The target, a carrier domain-containing protein from Actinomycetes, poses a mixed chemical problem. Exposed leucine and valine side chains lie beside charged groups and loop backbone, so a binder has to cover nonpolar surface without leaving polar atoms buried and unpaired. All structures and outcomes here are computed, and none comes from a binding measurement.

Target sequence: MATNWDDTYEKLVRAALTDYPPTAPLRADVPLPAHGLDSLGMVGLSARLEDAYGIEFPEGALVPASFATAGDLWRVVSGCLADR

Starting helical minibinder, the first baseline: SREEEIRRLREQLAAARAAYDEVARNAPGFEERSQAEIARLEAMLAEGAGEQEAAVRLRIRQAKMGIEDMDKYGARFLRKMQRRIDELEAALA

Predicted starting complex, target first:
Amino acid sequence: MATNWDDTYEKLVRAALTDYPPTAPLRADVPLPAHGLDSLGMVGLSARLEDAYGIEFPEGALVPASFATAGDLWRVVSGCLADR
Amino acid sequence: SREEEIRRLREQLAAARAAYDEVARNAPGFEERSQAEIARLEAMLAEGAGEQEAAVRLRIRQAKMGIEDMDKYGARFLRKMQRRIDELEAALA
Repeated sequence: MATNWDDTYEKLVRAALTDYPPTAPLRADVPLPAHGLDSLGMVGLSARLEDAYGIEFPEGALVPASFATAGDLWRVVSGCLADR
Repeated sequence: SREEEIRRLREQLAAARAAYDEVARNAPGFEERSQAEIARLEAMLAEGAGEQEAAVRLRIRQAKMGIEDMDKYGARFLRKMQRRIDELEAALA
């Protein structure tokens, strides 16, 4: 099982990737910056994820390492859901 | 140890500063640059994008979404990062 995320996460991440084929599966190891996620994209994506899941990212998680892959970012989101 | 804790805090501070600086550096003029990109992509559609049409339309939607996101969330992000920087600086003082 490569991923545990739902359609909401997948749609939000894909919308933020300006260089990723719509037909390719979004696997946990997909590097987000290599597929068009830049610093300003991280601002929008993090905010949309917060709104969609009713969470607030820890301020220490708003760093590039958290957005390295789709799996890394899902770990942050799911951690926030578990800590509610 | 205390030395390991200080090293970890310094790394976190550097990361928070880098994240803040990157956004603060790139946010000015972002809407203008994005509108220029949208105009260029629209010109590609007008000339006929062929099999690239769906990809070009997607890029336009993403660029428009980016403008909206920076308008709605940019200042909030910078405030969060500034608070993080201030907290880490206080912890290291």

## Mutant 1: F30H

F30, in binder helix 2, rests against target L40. With histidine here, the mutant is a better predicted binder and becomes the baseline. H30 touches the same leucine, so the contacts do not explain the gain.

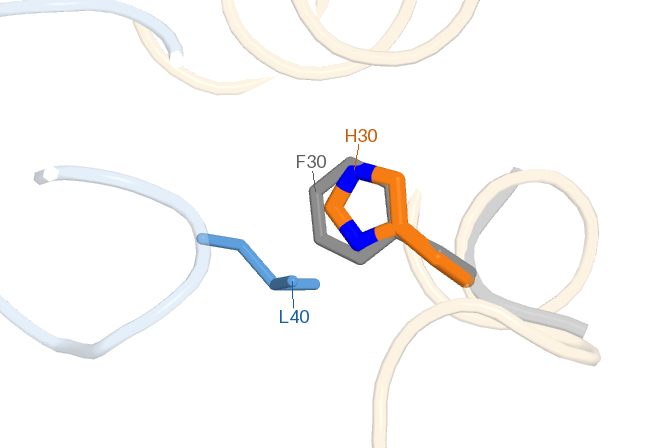
F30H beside target L40, with the old side chain gray, the new one orange and target residues blue. In every panel, a dashed line is a polar contact in that particular model; the discussion ignores those that don't recur across predictions.

## Mutant 2: Q62Y

In binder helix 3, Q62 hydrogen-bonds to the backbone of target A15 and L17 and touches T18. Tyrosine makes a poorer predicted binder. Its ring lies against target R14 and A15 without those hydrogen bonds, which is probably the cost. Elsewhere, binder R76 gains a salt bridge to target D51, and binder R84 leaves target G60.

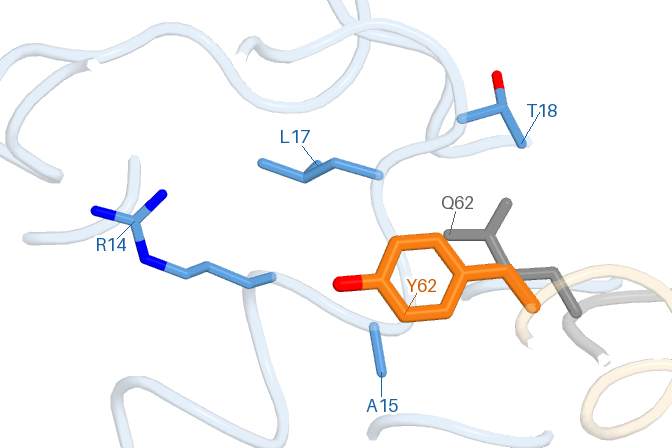
Q62Y with target R14, A15, L17 and T18.

## Mutant 3: Q62F

Phenylalanine replaces the same glutamine, whose amide bonds to the target backbone. This is a far poorer predicted binder, and it cannot be placed reliably on the target. There are no new contacts to interpret, though a ring lacking polar groups plausibly suits this backbone badly.

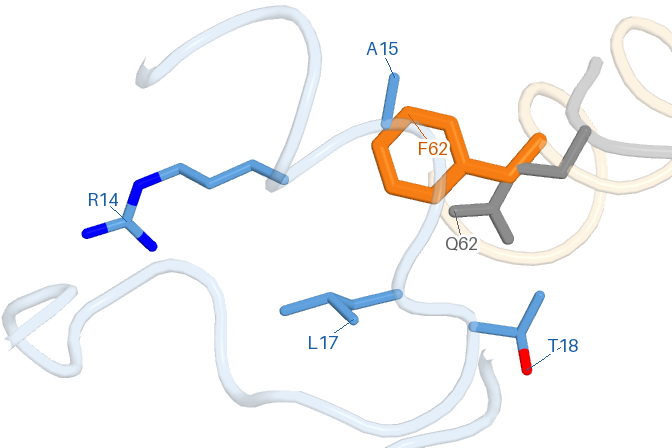
Q62F with target R14, A15, L17 and T18.

## Mutant 4: N26T

N26, in binder helix 1, hydrogen-bonds to target S39 and touches L40. Predicted binding is about the same with threonine, so N26 stays. T26 keeps both interactions, suggesting that a hydroxyl can stand in for the amide, although binder R84 loses touch with target G60.

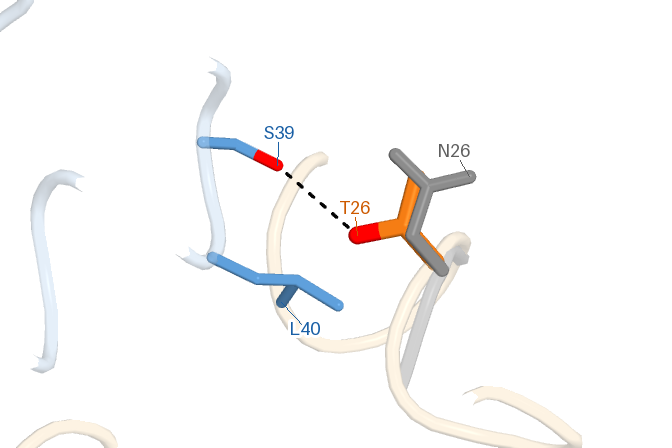
N26T beside target S39 and L40.

## Mutant 5: Y73D

Y73, in binder helix 3, covers target A47 and hydrogen-bonds to D51. The aspartate mutant is a far poorer predicted binder. D73 still touches target A47 and gains a salt bridge to R48, but the bond to D51 goes. Binder V23, Q62 and M65 also lose their packing against target S39, T18 and R48, respectively. A new ion pair apparently cannot replace the ring's bulk and reach.

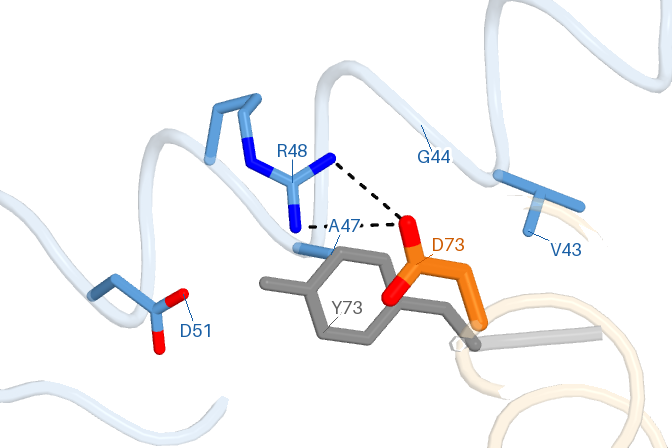
Y73D among target V43, G44, A47, R48 and D51.

## Mutant 6: R83E

This substitution reverses the charge of binder R83, which forms a salt bridge from helix 3 to target E59. The result is a comparable predicted binder, and R83 stays. E83 sits near a like charge with no evident penalty, perhaps because water screens the pair.

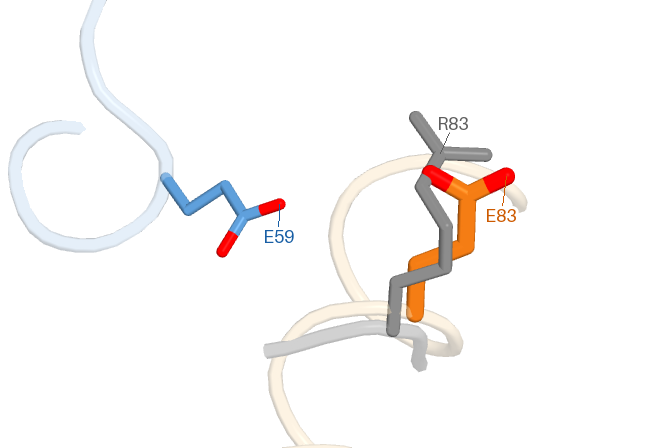
R83E beside target E59.

## Mutant 7: R59K

Binder R59, in helix 3, leans on target loop residue T18. Lysine leaves predicted binding essentially unchanged and is not adopted. K59 hydrogen-bonds to the backbone of that threonine, so either long, positive side chain seems to serve.

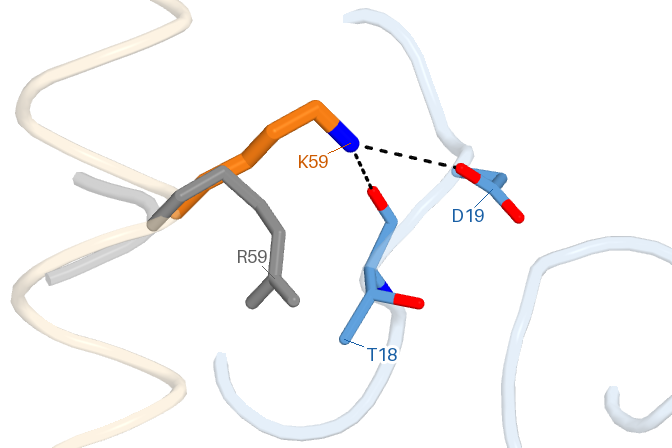
R59K near target T18 and D19.

## Mutant 8: D69I

D69, in binder helix 3, sits against target G44 and R48 and forms a salt bridge with the latter. Isoleucine gives a far poorer predicted binder, with no dependable model of the complex. A likely cause is that the branched hydrocarbon deprives target R48 of its charge partner.

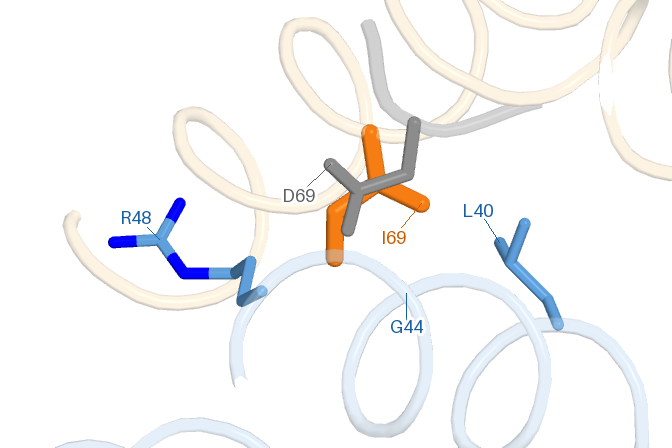
D69I with target L40, G44 and R48.

## Mutant 9: K80R

Binder K80, in helix 3, forms a salt bridge with target E50 and touches L62. The arginine mutant is a better predicted binder and joins H30 in the baseline. R80 keeps both interactions and adds a hydrogen bond to the backbone of target F57. Its broad guanidinium group probably helps by engaging the acid and the loop together.

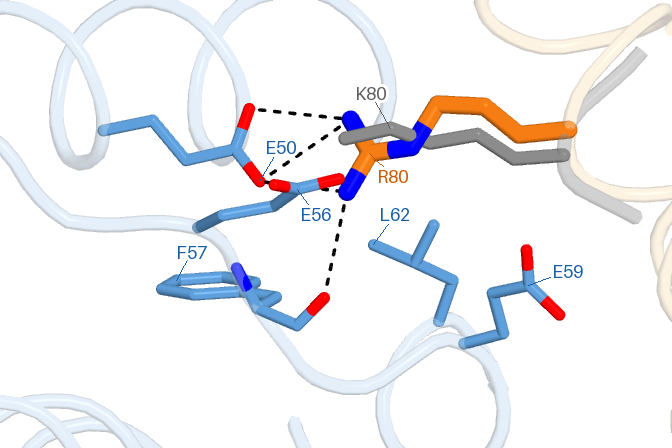
K80R among target E50, E56, F57, E59 and L62.

## Mutant 10: H30Y

Tyrosine replaces binder H30, which touches target L40. The mutant is a far poorer predicted binder, so histidine remains. All three rings tried here reach that leucine, leaving their order unexplained by contacts. Size may matter, since the smallest fares best and the largest worst.

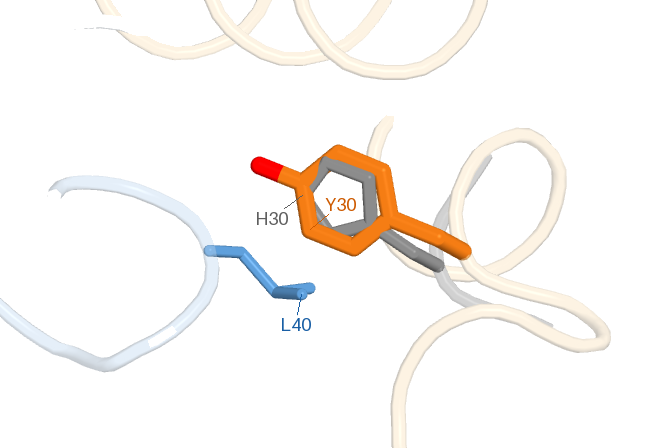
H30Y beside target L40.

## Mutant 11: R59V

In the current baseline, binder R59 only grazes target T18. Valine yields a poorer predicted binder. V59 makes no lasting contact with the target. Given that lysine is tolerated, the cost may lie in lost reach, lost charge or valine's weaker preference for helices.

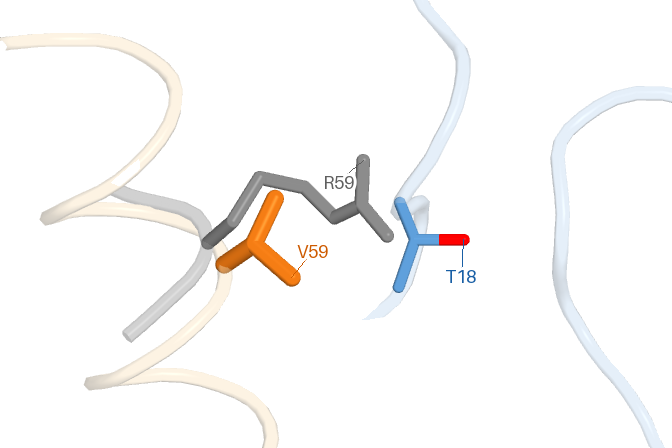
R59V near target T18.

## Mutant 12: V23I

V23, in binder helix 1, nestles against target S39, L40 and V43. With isoleucine, the design is neither a better nor a poorer predicted binder, and valine stays. I23 meets the same residues, so the extra carbon appears to fit. Binder A19 and R83 gain packing against target P64 and E59, while binder M81 leaves target L62.

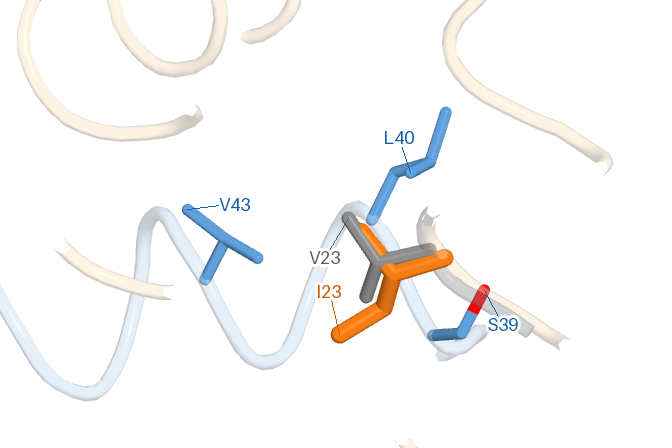
V23I with target S39, L40 and V43.

## Mutant 13: Q62S

Serine shortens binder Q62, the hydrogen-bond partner of the target backbone at A15 and L17. This mutant is a poorer predicted binder. S62 only brushes target A15, L17 and T18. Together with the aromatic variants, this suggests that the position needs both the amide and the length to deliver it.

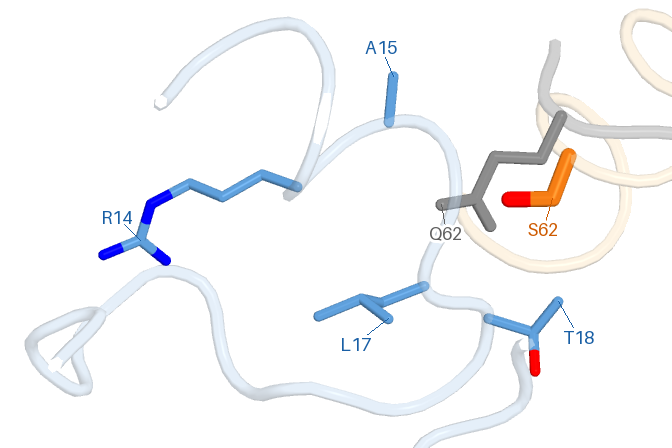
Q62S with target R14, A15, L17 and T18.

## Mutant 14: R83Y

Tyrosine takes the place of binder R83, the salt-bridge partner of target E59. Predicted binding holds about level, and the baseline stands. Y83 has no persistent target contact, which again implies that this ion pair contributes little.

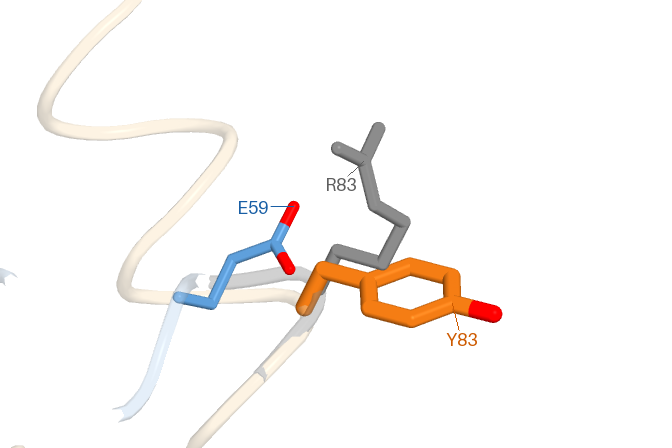
R83Y near target E59.

## Mutant 15: R80F

Binder R80 links target E50, the F57 backbone and L62. Phenylalanine produces a far poorer predicted binder. F80 lies against target P58, E59 and L62, and the binder shifts, probably because its polar anchor is gone. Binder V23, H30 and Q62 lose their links to target V43, L40 and L17, respectively. Binder A15 reaches target P64, while binder E22 bonds to the backbone of target S39 but approaches the like-charged D38.

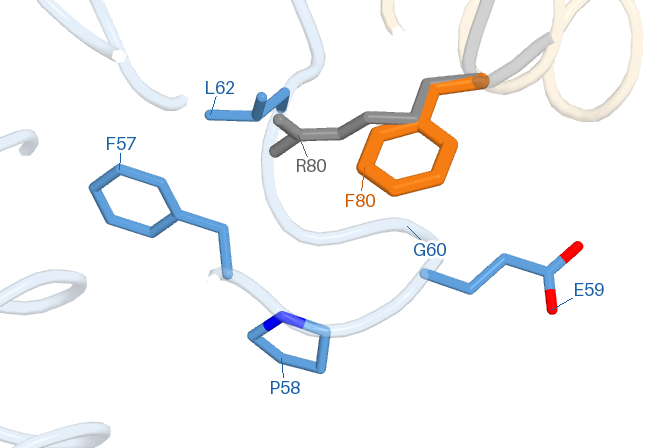
R80F, with the old binder laid onto the new pose, near target F57, P58, E59, G60 and L62.

## Mutant 16: V23A

Alanine trims binder V23 where it meets target S39, L40 and V43. The outcome is a poorer predicted binder. A23 skims target S39 and L40 and no longer reaches V43. Since isoleucine is tolerated, this patch seems to need at least valine's bulk.

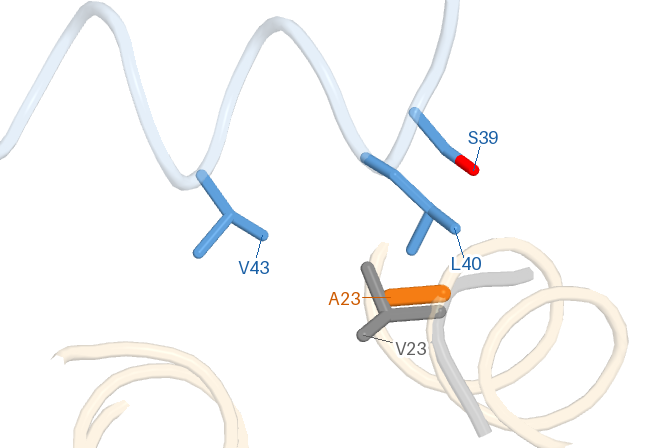
V23A with target S39, L40 and V43.

## Mutant 17: N26E

Glutamate replaces binder N26, which bonds to target S39 and touches L40. The mutant is a similar predicted binder and is not carried forward. E26 keeps the leucine contact without the hydrogen bond, so that bond looks dispensable.

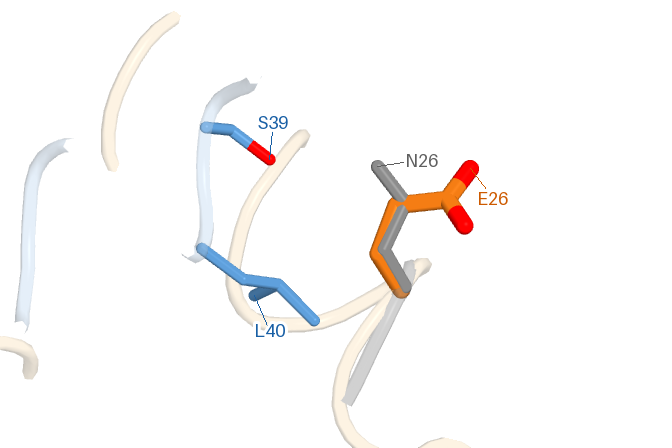
N26E beside target S39 and L40.

## Mutant 18: M81L

M81, in binder helix 3, contacts target loop residue L62. Leucine makes a better predicted binder and enters the baseline alongside H30 and R80. L81 keeps that contact, while binder A19 and R83 gain packing against target V63 and E59. The more compact, less flexible side chain may let the binder settle more snugly against the loop.

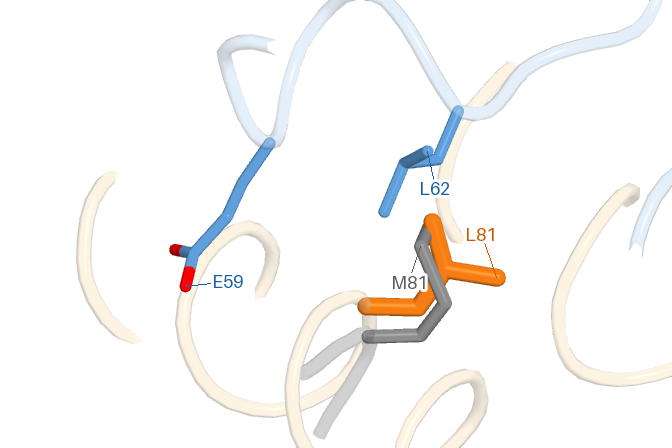
M81L beside target E59 and L62.

## Mutant 19: L81Y

Tyrosine replaces binder L81 against target L62. This is a far poorer predicted binder, and leucine stays. Y81 retains the contact and hydrogen-bonds to the backbone of target E59 and L62, while binder Q62 gains a bond to the backbone of target R14. However, binder A15 and A19 leave target V63, and binder V23 leaves target S39. The large ring may wedge helix 1 away, outweighing the new bonds.

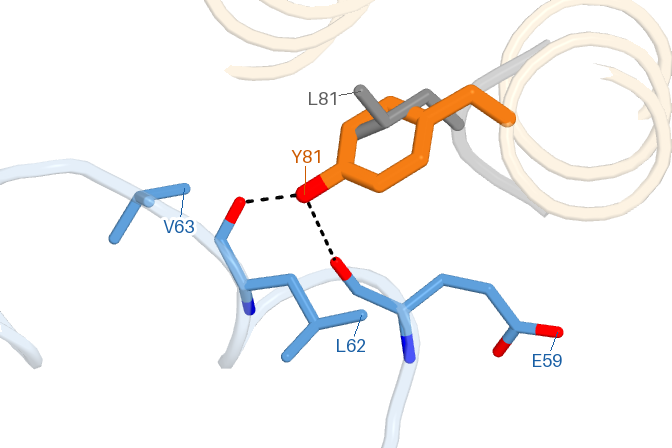
L81Y with target E59, L62 and V63.

## The resulting design

The best design is F30H/K80R/M81L, a far better predicted binder than the start, with a confidently modelled interface.

Final sequence: SREEEIRRLREQLAAARAAYDEVARNAPGHEERSQAEIARLEAMLAEGAGEQEAAVRLRIRQAKMGIEDMDKYGARFLRRLQRRIDELEAALA

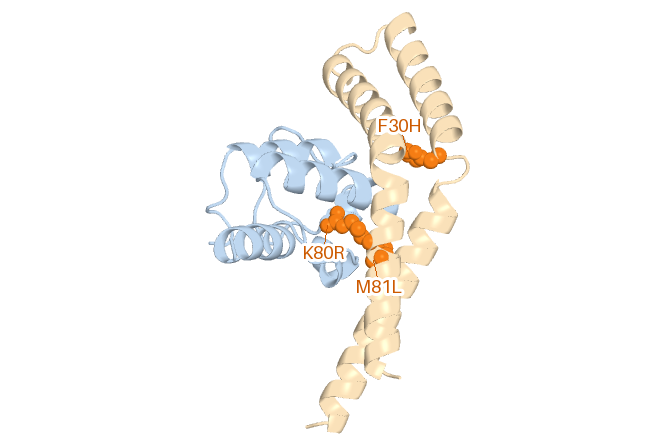
The final complex, with the target pale blue, the binder pale orange and the side chains of F30H/K80R/M81L as orange spheres.

## What the target wants

The predictions favor well-matched polar groups along binder helix 3: Q62 for the backbone of target A15 and L17, D69 for target R48, Y73 for target A47 and D51, and R80 for target E50 and the F57 backbone. On the nonpolar patches they favor moderate size: valine or isoleucine at binder position 23, histidine at 30 against target L40, and leucine at 81 against target L62. Binder position 59 does best with a long, positive side chain, while 26 and 83 tolerate the replacements tried.

They disfavor hydrocarbon side chains at binder positions 62, 69 and 80, short ones at 23, 59 and 62, aspartate at 73, and tyrosine at 30, 62 or 81. An added hydrogen bond or salt bridge is not expected to help if it costs packing elsewhere in the interface.